# Reshaping a Nanobody Interface on Signal Peptidase I

The target was signal peptidase I from an Acidobacteriota bacterium, an enzyme that cuts signal peptides from exported proteins. The binder was a nanobody of 125 residues. Residues are numbered sequentially along each chain shown, not by an antibody scheme.

Target sequence: MAKAIKKAGWLETVFLLAGYLERYQIEGDSMTPTLQPGDEVVIDPRGMLNSGDIVVIRHPFKSDVVMVKRIEEIEEDGSLYLLSDNPEGSQDSRTFGAVPIKYLKGKVVAVI

Starting nanobody: EVQLVESGGGLVQPGGSLRLSCAASGFTKRPYIIAWFRQAPGKEREGVSGIRSDGSSTYYADSVKGRFTISSDNAKNTVYLQMNSLRPEDTAVYYCARTGLLLGPWGDPDLYSYWGKGTLVTVSS

Modelled complex:
């Protein structure tokens, strides 16, 4: 099941101010109950990826659409097999397949 | 590790035929698309033909329908492109590519993660 995301502390704040991390506000409900619409998270654009990580990722063929999904599996080519935590109403890799890594914006490392 | 190796390119006269092969290695448990792209000098890479690994669909660019046939031999992990009635405008480097994306425009090279090195096809008298 979903694992709890740590709350941002002083280290994340310093890295945000230094530009190593980025803020992102959750839109939509694909990650409920883990993340709610309006939640603000800290993302790491350069972080090492593992199964179970939550990522912010651009839609590969819908311009200007950004998704938030959980990595179920990382394919041998680095592509990400992504699932929504919310079982209702959102497309994920079960429908559109694994997404190439070049669409990744970053992994969620904390909640503000 | 996924590797794609093309072969079968060469020089052929207009109206002739060639068969390209794309030998794939690496195991995957999920469906994927293998597609052929081609790139002529000064032009963008364009989709030619594609096939789903589960056998459910084949795809063709309008410019090659009726002339080219894509197929696969699962025992050899190889995808073939049979090119008949070749024309000078078919001259290009042909690339084999793979994606795990199952929706969207199959012929968009930005959607593909693995690429072969390419094989040159020249159609000239």
């Amino acid at each position: 099941m979903a694992k709890a995301i740590k709350k941002a502390g002083w280290l994340e704040t310093v890295f945000l101010l230094a530009g190593y991390l980025e803020r992102y506000q959750i839109e939509g409900d694909s990650m409920t109950p883990t993340l709610q619409p309006g939640d603000e998270v800290v993302i790491d654009p350069r972080g090492m990826l593992n199964s179970g990580d939550i990522v912010v990722i651009r839609h590969p063929f819908k311009s200007d659409v950004v998704m938030v999904k959980r990595i179920e599996e990382i394919e041998e080519d680095g592509s990400l097999y992504l699932l929504s935590d919310n079982p209702e109403g959102s497309q994920d890799s079960r429908t559109f397949g694994a997404v190439p890594i070049k669409y990744l914006k970053g992994k969620v490392v904390a909640v503000i | 590790e996924v590797q794609l190796v093309e072969s079968g390119g060469g020089l052929v006269q207009p109206g002739g035929s060639l068969r390209l092969s794309c030998a794939a290695s690496g195991f995957t448990k999920r469906p994927y698309i293998i597609a052929w792209f081609r790139q002529a000098p000064g032009k963008e890479r364009e989709g030619v033909s594609g096939i789903r690994s589960d056998g459910s669909s084949t795809y063709y660019a309008d410019s090659v329908k009726g002339r080219f046939t894509i197929s696969s031999d699962n025992a050899k992990n190889t995808v073939y492109l049979q090119m008949n009635s070749l024309r000078p405008e078919d001259t290009a480097v042909y690339y084999c590519a793979r994606t795990g994306l199952l929706l969207g425009p199959w012929g968009d090279p930005d959607l593909y993660s693995y690429w072969g090195k390419g094989t040159l096809v020249t159609v000239s008298s």

No binding was measured: the structures are computed models, and every effect on binding is a computational judgement drawn from how a structure prediction model rated the interface.

The site on the target had three parts. The first was an acidic strand region with Glu73, Glu75, Glu76 and Asp77, and with Ser79 and Tyr81 close by. The second was a largely nonpolar surface formed by Pro60, Phe61, Phe96, Ala98, Val99 and Pro100. The third was a helix carrying Lys102 and Tyr103.

In the starting model, CDR1 of the nanobody placed Lys29 and Arg30 against the acidic strand, both forming salt bridges. CDR3 covered the rest. Leu101 and Leu103 lay on the nonpolar surface, Gly100 and Leu102 paired backbone to backbone with Ala98 and Phe96, Asp110 formed a salt bridge with Lys102, and Ser113 and Tyr114 met Asp77. Each mutant below carried one change to the working design, which was replaced only when a mutant was predicted to bind better.

Mutant 1. Leu103→Glu probably improved binding, and it was carried forward. Residue 103 lies in CDR3. The original leucine packed against the target's Phe61, Thr95 and Phe96, and the glutamate that replaced it touched the same three residues. The only other difference was that the binder's Leu102 now also packed on Gly97 of the target. The change exchanged a nonpolar side chain for a charged one without altering the list of neighbours, so the contacts do not explain the gain.

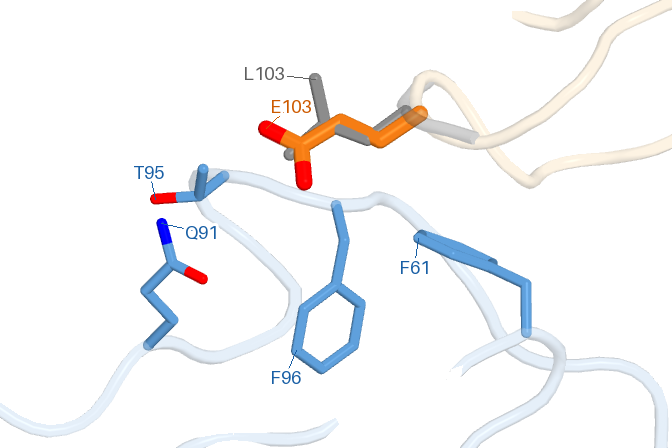
Close-up of Leu103→Glu, with the old side chain in gray, the new one in orange and the target's Phe61, Gln91, Thr95 and Phe96 in blue. In every panel, a dashed line is a polar contact in that particular model; some don't hold up in repeat predictions, and the text doesn't count them.

Mutant 2. The Arg30→Asn mutant showed no gain and no loss in predicted binding, so the working design stood. In CDR1, Arg30 had formed salt bridges with the target's Glu73 and Glu75 and had packed on Tyr81. Asparagine replaced the salt bridges with hydrogen bonds to the same two glutamates and still packed on Glu75 and Tyr81, while the binder's Lys29 gained packing on Glu73. A polar side chain that could still hydrogen-bond to both glutamates may have made up for the lost charge.

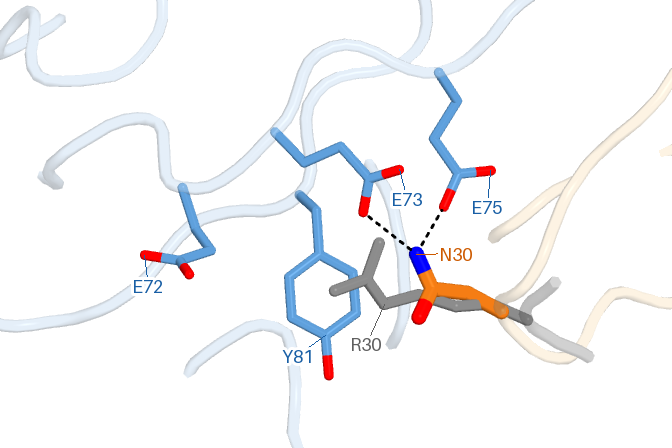
Close-up of Arg30→Asn beside the target's Glu72, Glu73, Glu75 and Tyr81.

Mutant 3. Arg30→Leu was likely, relative to the working design, detrimental to binding, and it was dropped. Leucine packed on the target's Glu75 and Tyr81 but could form neither of arginine's salt bridges with Glu73 and Glu75. The neighbouring Lys29 of the binder also lost its salt bridge with Glu73. A nonpolar side chain facing two glutamates gives up the attraction between opposite charges, and that is a reasonable inference for the poorer prediction here.

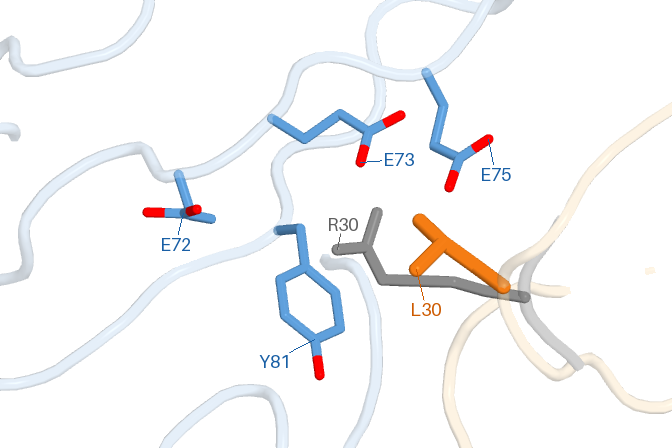
Close-up of Arg30→Leu beside the target's Glu72, Glu73, Glu75 and Tyr81.

Mutant 4. Glu103→Phe probably impaired binding severely, and the working design kept its glutamate. That glutamate had packed on the target's Phe61, Thr95 and Phe96. With phenylalanine in its place, the model no longer settled on a reliable placement of the nanobody, so there were no new contacts to compare. The bulk of the aromatic ring may have been hard to fit at this point in CDR3, but without a dependable model that remains a guess.

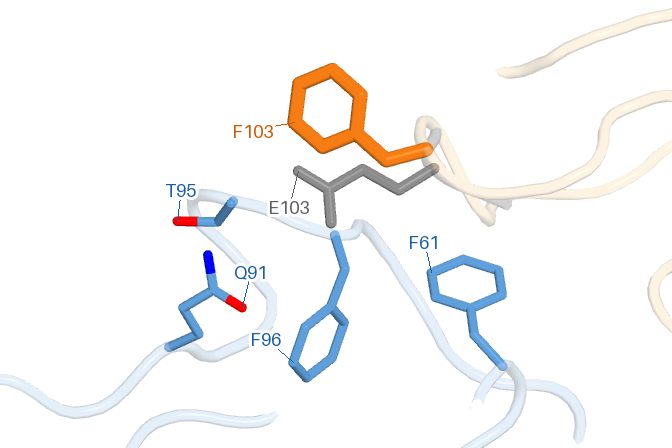
Close-up of Glu103→Phe beside the target's Phe61, Gln91, Thr95 and Phe96.

Mutant 5. The Gly104→Arg mutant was predicted to bind the target far worse, and it was dropped. Gly104 follows Glu103 in CDR3 and made only slight contact with the target's Phe61. Once arginine was introduced, the nanobody could not be placed on the target with any assurance, so its contacts cannot be read. The likeliest inference is one of size: a long, charged side chain was put where there had been none.

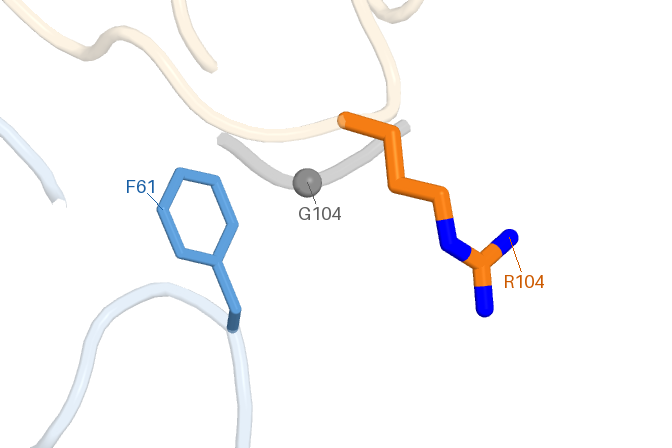
Close-up of Gly104→Arg beside the target's Phe61.

Mutant 6. Gly100→Leu was likely, relative to the working design, beneficial for binding the target, and it joined Glu103 in the working design. Gly100, near the start of CDR3, had contributed only a backbone-to-backbone hydrogen bond with the target's Ala98. Leucine kept that bond and added side-chain packing on Glu75 and Ala98. The new nonpolar contact, gained without losing the backbone pairing, is a plausible source of the improvement.

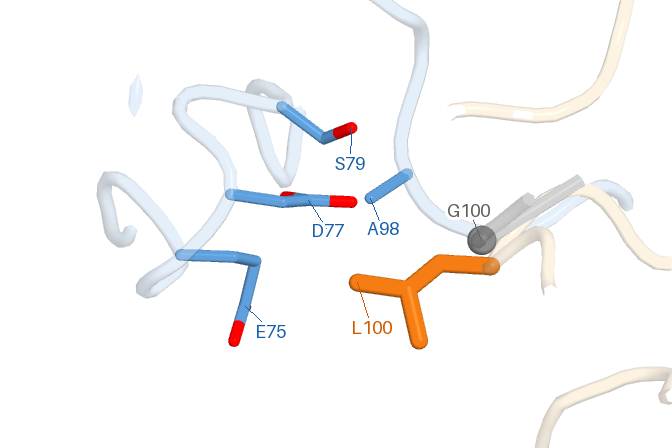
Close-up of Gly100→Leu beside the target's Glu75, Asp77, Ser79 and Ala98.

Mutant 7. Leu100→His probably made no difference to binding, and leucine was retained. Histidine kept the backbone pairing with the target's Ala98 and the packing on Glu75 and Ala98, and it added packing and a hydrogen bond to Glu76. Elsewhere in the binder, Val2 packed on Glu76, Thr28 hydrogen-bonded to Glu76, and Leu101 packed on Phe96. The contact list grew while the prediction stayed level, a reminder that more contacts need not mean stronger predicted binding.

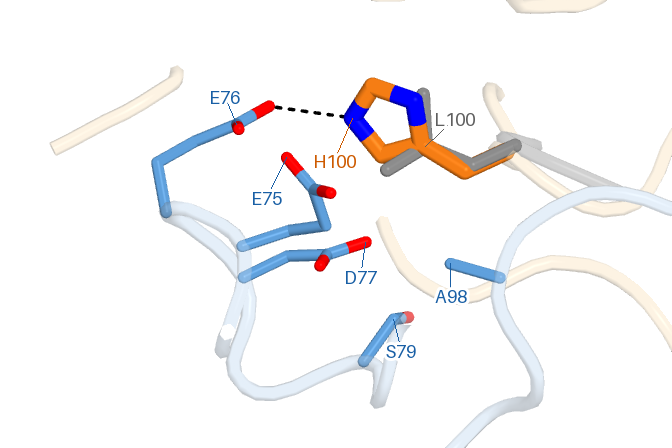
Close-up of Leu100→His beside the target's Glu75, Glu76, Asp77, Ser79 and Ala98.

Mutant 8. The Leu111→Tyr mutant showed no gain and no loss in predicted binding, and the working design was unchanged. Leu111, late in CDR3, had packed on the target's Pro60. The tyrosine side chain instead formed a hydrogen bond to the backbone of Pro60. One polar contact thus took the place of one nonpolar contact with the same residue, which may be why the two came out even.

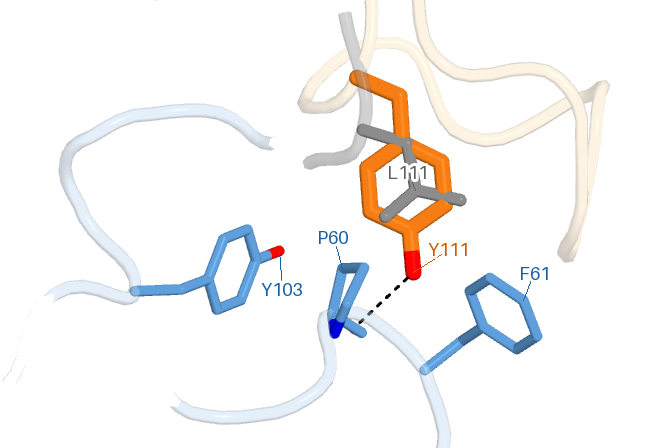
Close-up of Leu111→Tyr beside the target's Pro60, Phe61 and Tyr103.

Mutant 9. Tyr114→Val was likely, relative to the working design, highly beneficial for binding the target, and it was carried forward with Leu100 and Glu103. At the end of CDR3, tyrosine and valine both packed on the target's Asp77, so the direct contact changed little. The differences lay elsewhere in the binder: Val2 now packed on Glu76, while Leu101 packed on Phe96 and paired backbone to backbone with Ala98. Asp110 lost a backbone hydrogen bond to Lys102. A smaller side chain may have let the surrounding residues settle more closely, though this is only an inference.

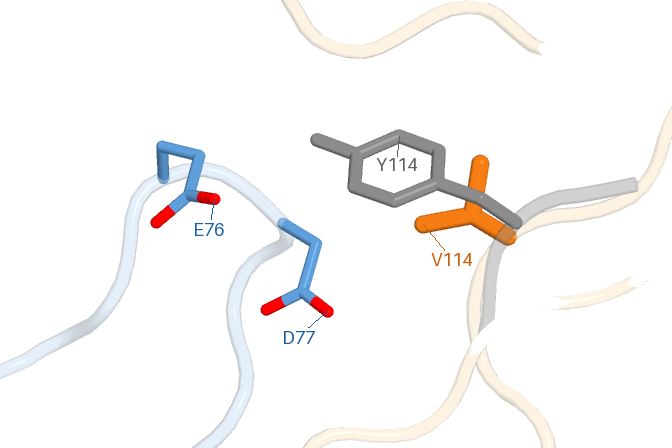
Close-up of Tyr114→Val beside the target's Glu76 and Asp77.

Mutant 10. Trp106→Phe probably made no difference to binding, and tryptophan stayed. This CDR3 residue had no lasting contact with the target, and neither did the phenylalanine that replaced it. Exchanging one aromatic side chain for a smaller one away from the interface would be expected to matter little, and the prediction agreed.

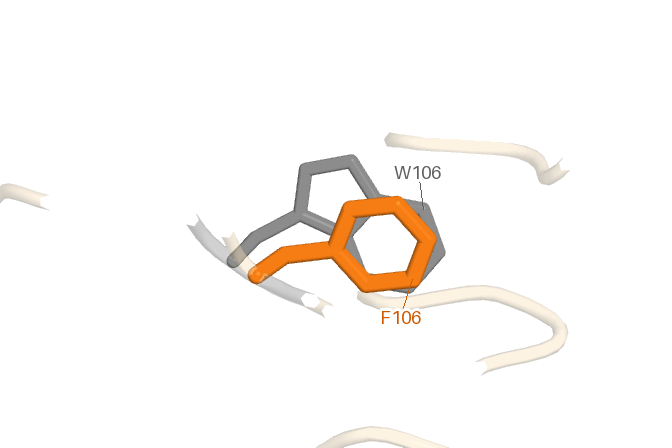
Close-up of Trp106→Phe, where no target residue is close enough to be drawn.

Mutant 11. The Gly104→Phe mutant was predicted to bind the target far worse, and glycine was kept. Here the nanobody could still be placed, and the new ring did pack on the target's Phe61. Around it, however, the binder's Leu101 lost its packing on Phe96 and its backbone pairing with Ala98, and Glu103 lost its packing on Phe96. Leu101 gained packing on Ala98 and Pro100, and Asp110 a backbone hydrogen bond to Lys102. The added bulk probably cost more by disturbing its neighbours than the ring contact returned.

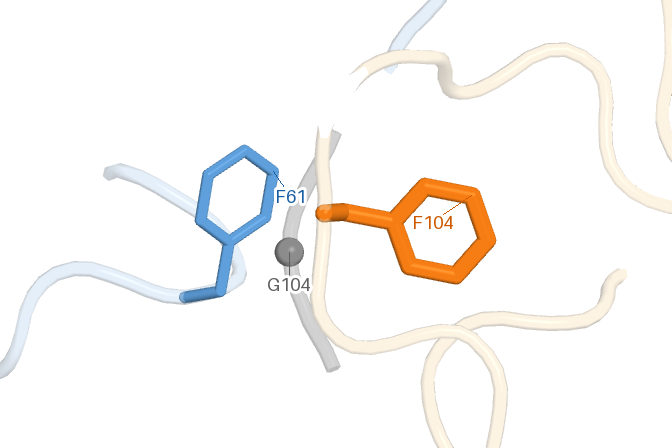
Close-up of Gly104→Phe beside the target's Phe61.

Mutant 12. Ser113→Tyr was likely, relative to the working design, strongly detrimental to binding the target, and it was dropped. Ser113, in CDR3, had hydrogen-bonded to the target's Asp77. The tyrosine side chain hydrogen-bonded to the backbone of Asp77 and packed on Asp77 and Pro100. Meanwhile the binder's Arg98 lost its salt bridge with Glu76, and Leu101 lost its packing on Phe61 and Phe96, while gaining Pro100. Asp110 gained a backbone hydrogen bond to Lys102. A much larger side chain seems to have displaced better contacts nearby.

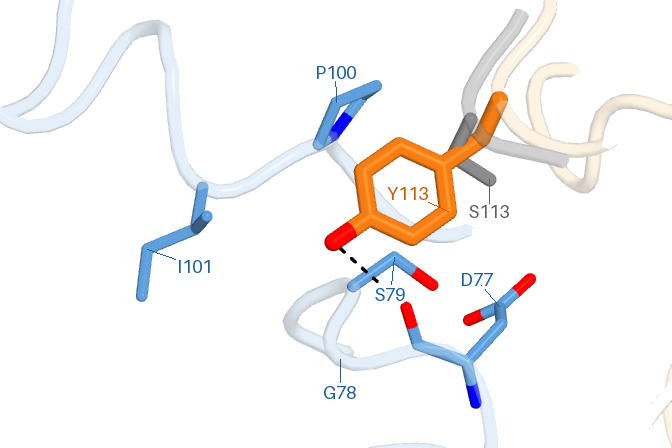
Close-up of Ser113→Tyr beside the target's Asp77, Gly78, Ser79, Pro100 and Ile101.

Mutant 13. Val114→Leu probably made no difference to binding, so valine remained. Leucine lost the steady packing on the target's Asp77 that valine had made. In exchange, the binder's Leu111 packed on Phe61 and Ser113 hydrogen-bonded to Ser79. Since the prediction held without the contact to Asp77, that contact was probably not essential, and either of these nonpolar side chains appeared acceptable.

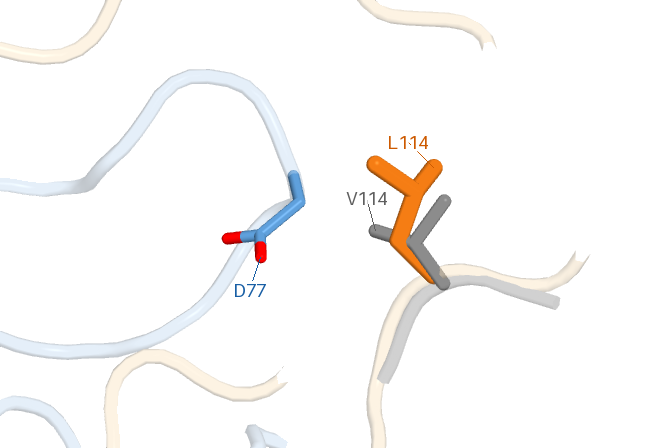
Close-up of Val114→Leu beside the target's Asp77.

Mutant 14. The Leu111→Val mutant showed no gain and no loss in predicted binding, and leucine was kept. Valine packed on the target's Tyr103 rather than on Pro60. The binder's Asp110 moved its backbone hydrogen bond from Tyr103 to Lys102, and Leu101 lost its packing on Val99. The shorter nonpolar side chain found another partner, which may have offset these small losses.

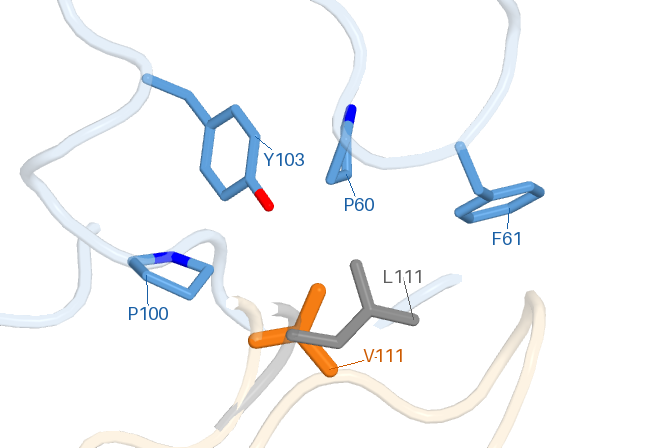
Close-up of Leu111→Val beside the target's Pro60, Phe61, Pro100 and Tyr103.

Mutant 15. Asp110→Met was likely, relative to the working design, neutral for binding the target, and aspartate was retained. Asp110 had formed a salt bridge with the target's Lys102 and a backbone hydrogen bond to Tyr103. Methionine could not form the salt bridge, but it packed on Lys102, and the backbone of residue 110 now hydrogen-bonded to both Lys102 and Tyr103. Those contacts may have compensated for the missing charge.

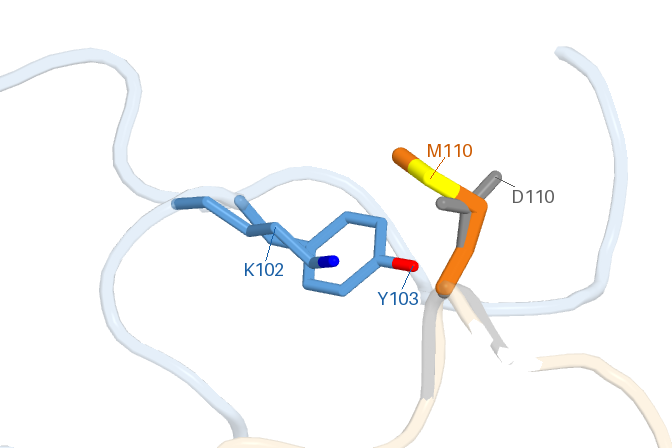
Close-up of Asp110→Met beside the target's Lys102 and Tyr103.

Mutant 16. Leu111→Pro probably impaired binding, and it was dropped. Proline had only slight contact with the target's Pro100 and Tyr103, in place of leucine's packing on Pro60. The binder's Leu101 lost Val99, and Asp110 exchanged its backbone hydrogen bond to Tyr103 for one to Lys102, while its side chain gained a hydrogen bond to Tyr103. Valine had brought the same two losses without a predicted penalty, so the weak contact of proline itself is the more likely cause.

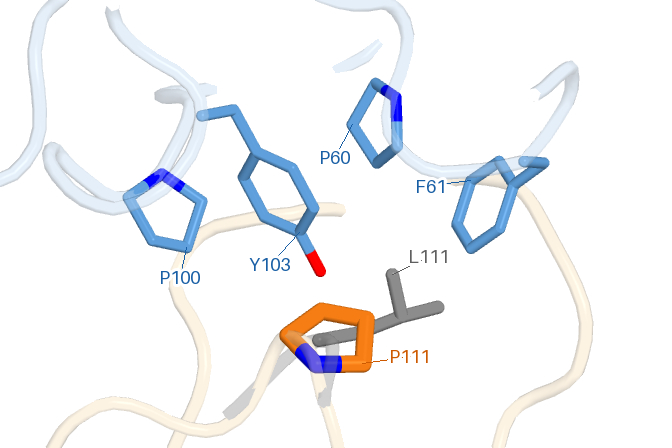
Close-up of Leu111→Pro beside the target's Pro60, Phe61, Pro100 and Tyr103.

Mutant 17. The Phe27→Tyr mutant showed no gain and no loss in predicted binding, and phenylalanine stayed. Residue 27, in CDR1, lay at the edge of the interface, where both side chains only grazed the target's Glu76. Adding a hydroxyl group to the ring created no new contact, in keeping with the level result.

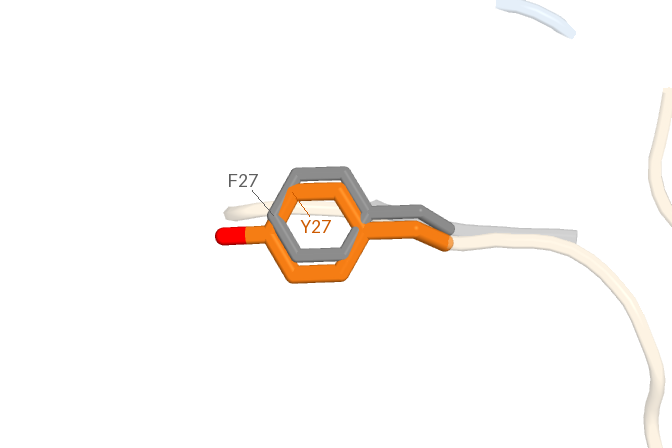
Close-up of Phe27→Tyr, where no target residue is close enough to be drawn.

Mutant 18. Arg30→Leu, tried again now that the working design carried Leu100 and Val114, was likely, relative to that design, neutral for binding the target. Arginine was kept. Leucine again packed on the target's Glu75 and Tyr81 and again lost the salt bridges with Glu73 and Glu75. The binder's Lys29 and Arg98 also lost salt bridges, with Glu73 and Glu76 respectively, while Leu111 gained packing on Phe61. The contacts do not explain why so much lost charge pairing left the prediction level; the altered background may have made residue 30 less critical.

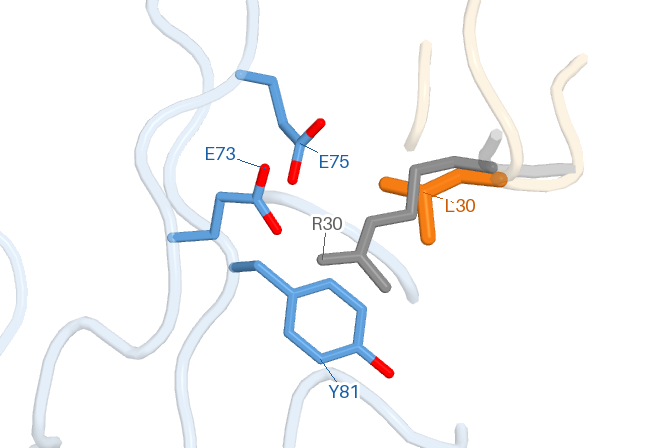
Close-up of Arg30→Leu in the later background, beside the target's Glu73, Glu75 and Tyr81.

Mutant 19. Asp110→Glu probably made no difference to binding, and aspartate was kept. Glutamate preserved the negative charge and the salt bridge with the target's Lys102, packed on that lysine, and had backbone hydrogen bonds to both Lys102 and Tyr103. The binder's Leu101 gained packing on Ala98 and Pro100 but lost Phe61. With the charge unchanged, a similar result was reasonable.

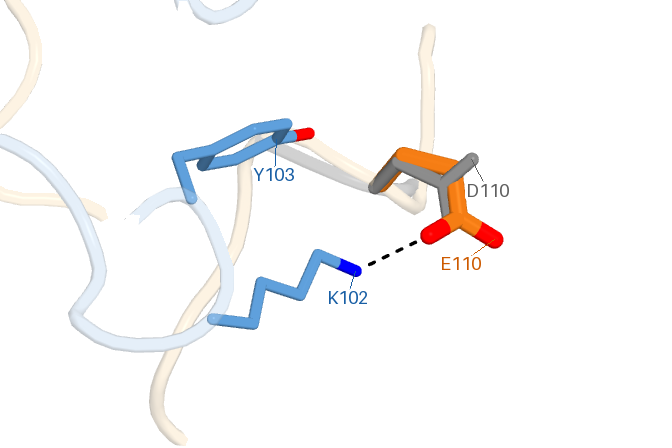
Close-up of Asp110→Glu beside the target's Lys102 and Tyr103.

The best design overall was therefore the working design set by mutant 9, carrying Leu103→Glu, Gly100→Leu and Tyr114→Val. It was predicted to bind far better than the starting nanobody.

Final nanobody: EVQLVESGGGLVQPGGSLRLSCAASGFTKRPYIIAWFRQAPGKEREGVSGIRSDGSSTYYADSVKGRFTISSDNAKNTVYLQMNSLRPEDTAVYYCARTLLLEGPWGDPDLYSVWGKGTLVTVSS

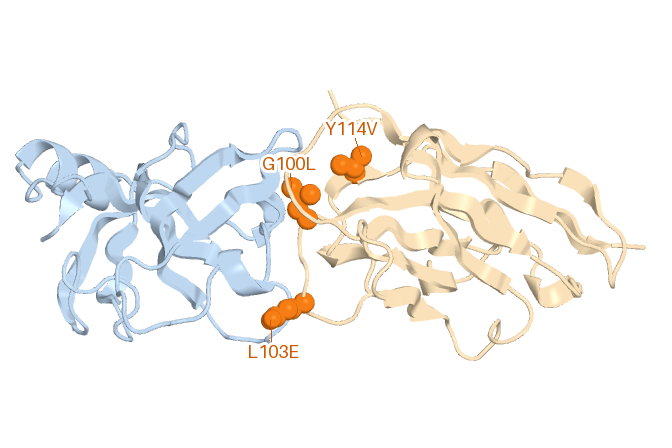
The whole final complex, with the target in pale blue, the nanobody in pale orange and the side chains that differ from the start as orange spheres.

Taken together, the predictions favor a binder that sets positive charge against the target's acidic strand and a compact CDR3 over its nonpolar surface. Lys29, Arg30 and Arg98 supply the charge, facing Glu73, Glu75, Glu76 and Asp77. At position 30, arginine is the safe choice and asparagine was tolerated, while leucine was harmful in one background and neutral in another.

In CDR3, Leu101 covers the nonpolar surface, and the backbones of residues 100 to 102 pair with Ala98 and Phe96. Position 100 favors a side chain over bare glycine, with leucine and histidine about equal. Position 103 favors glutamate over leucine and strongly disfavors phenylalanine, for reasons the contacts leave open. Position 104 should stay glycine, since both arginine and phenylalanine were predicted to be very costly. Position 113 favors small serine over tyrosine, and position 114 a modest nonpolar side chain, valine or leucine, over tyrosine.

Positions 110 and 111 are more forgiving. Aspartate, glutamate and methionine were equivalent at 110, as were leucine, valine and tyrosine at 111, where proline is best avoided. The main hazard is bulk forced into the tight parts of CDR3, even when the new side chain finds a contact of its own.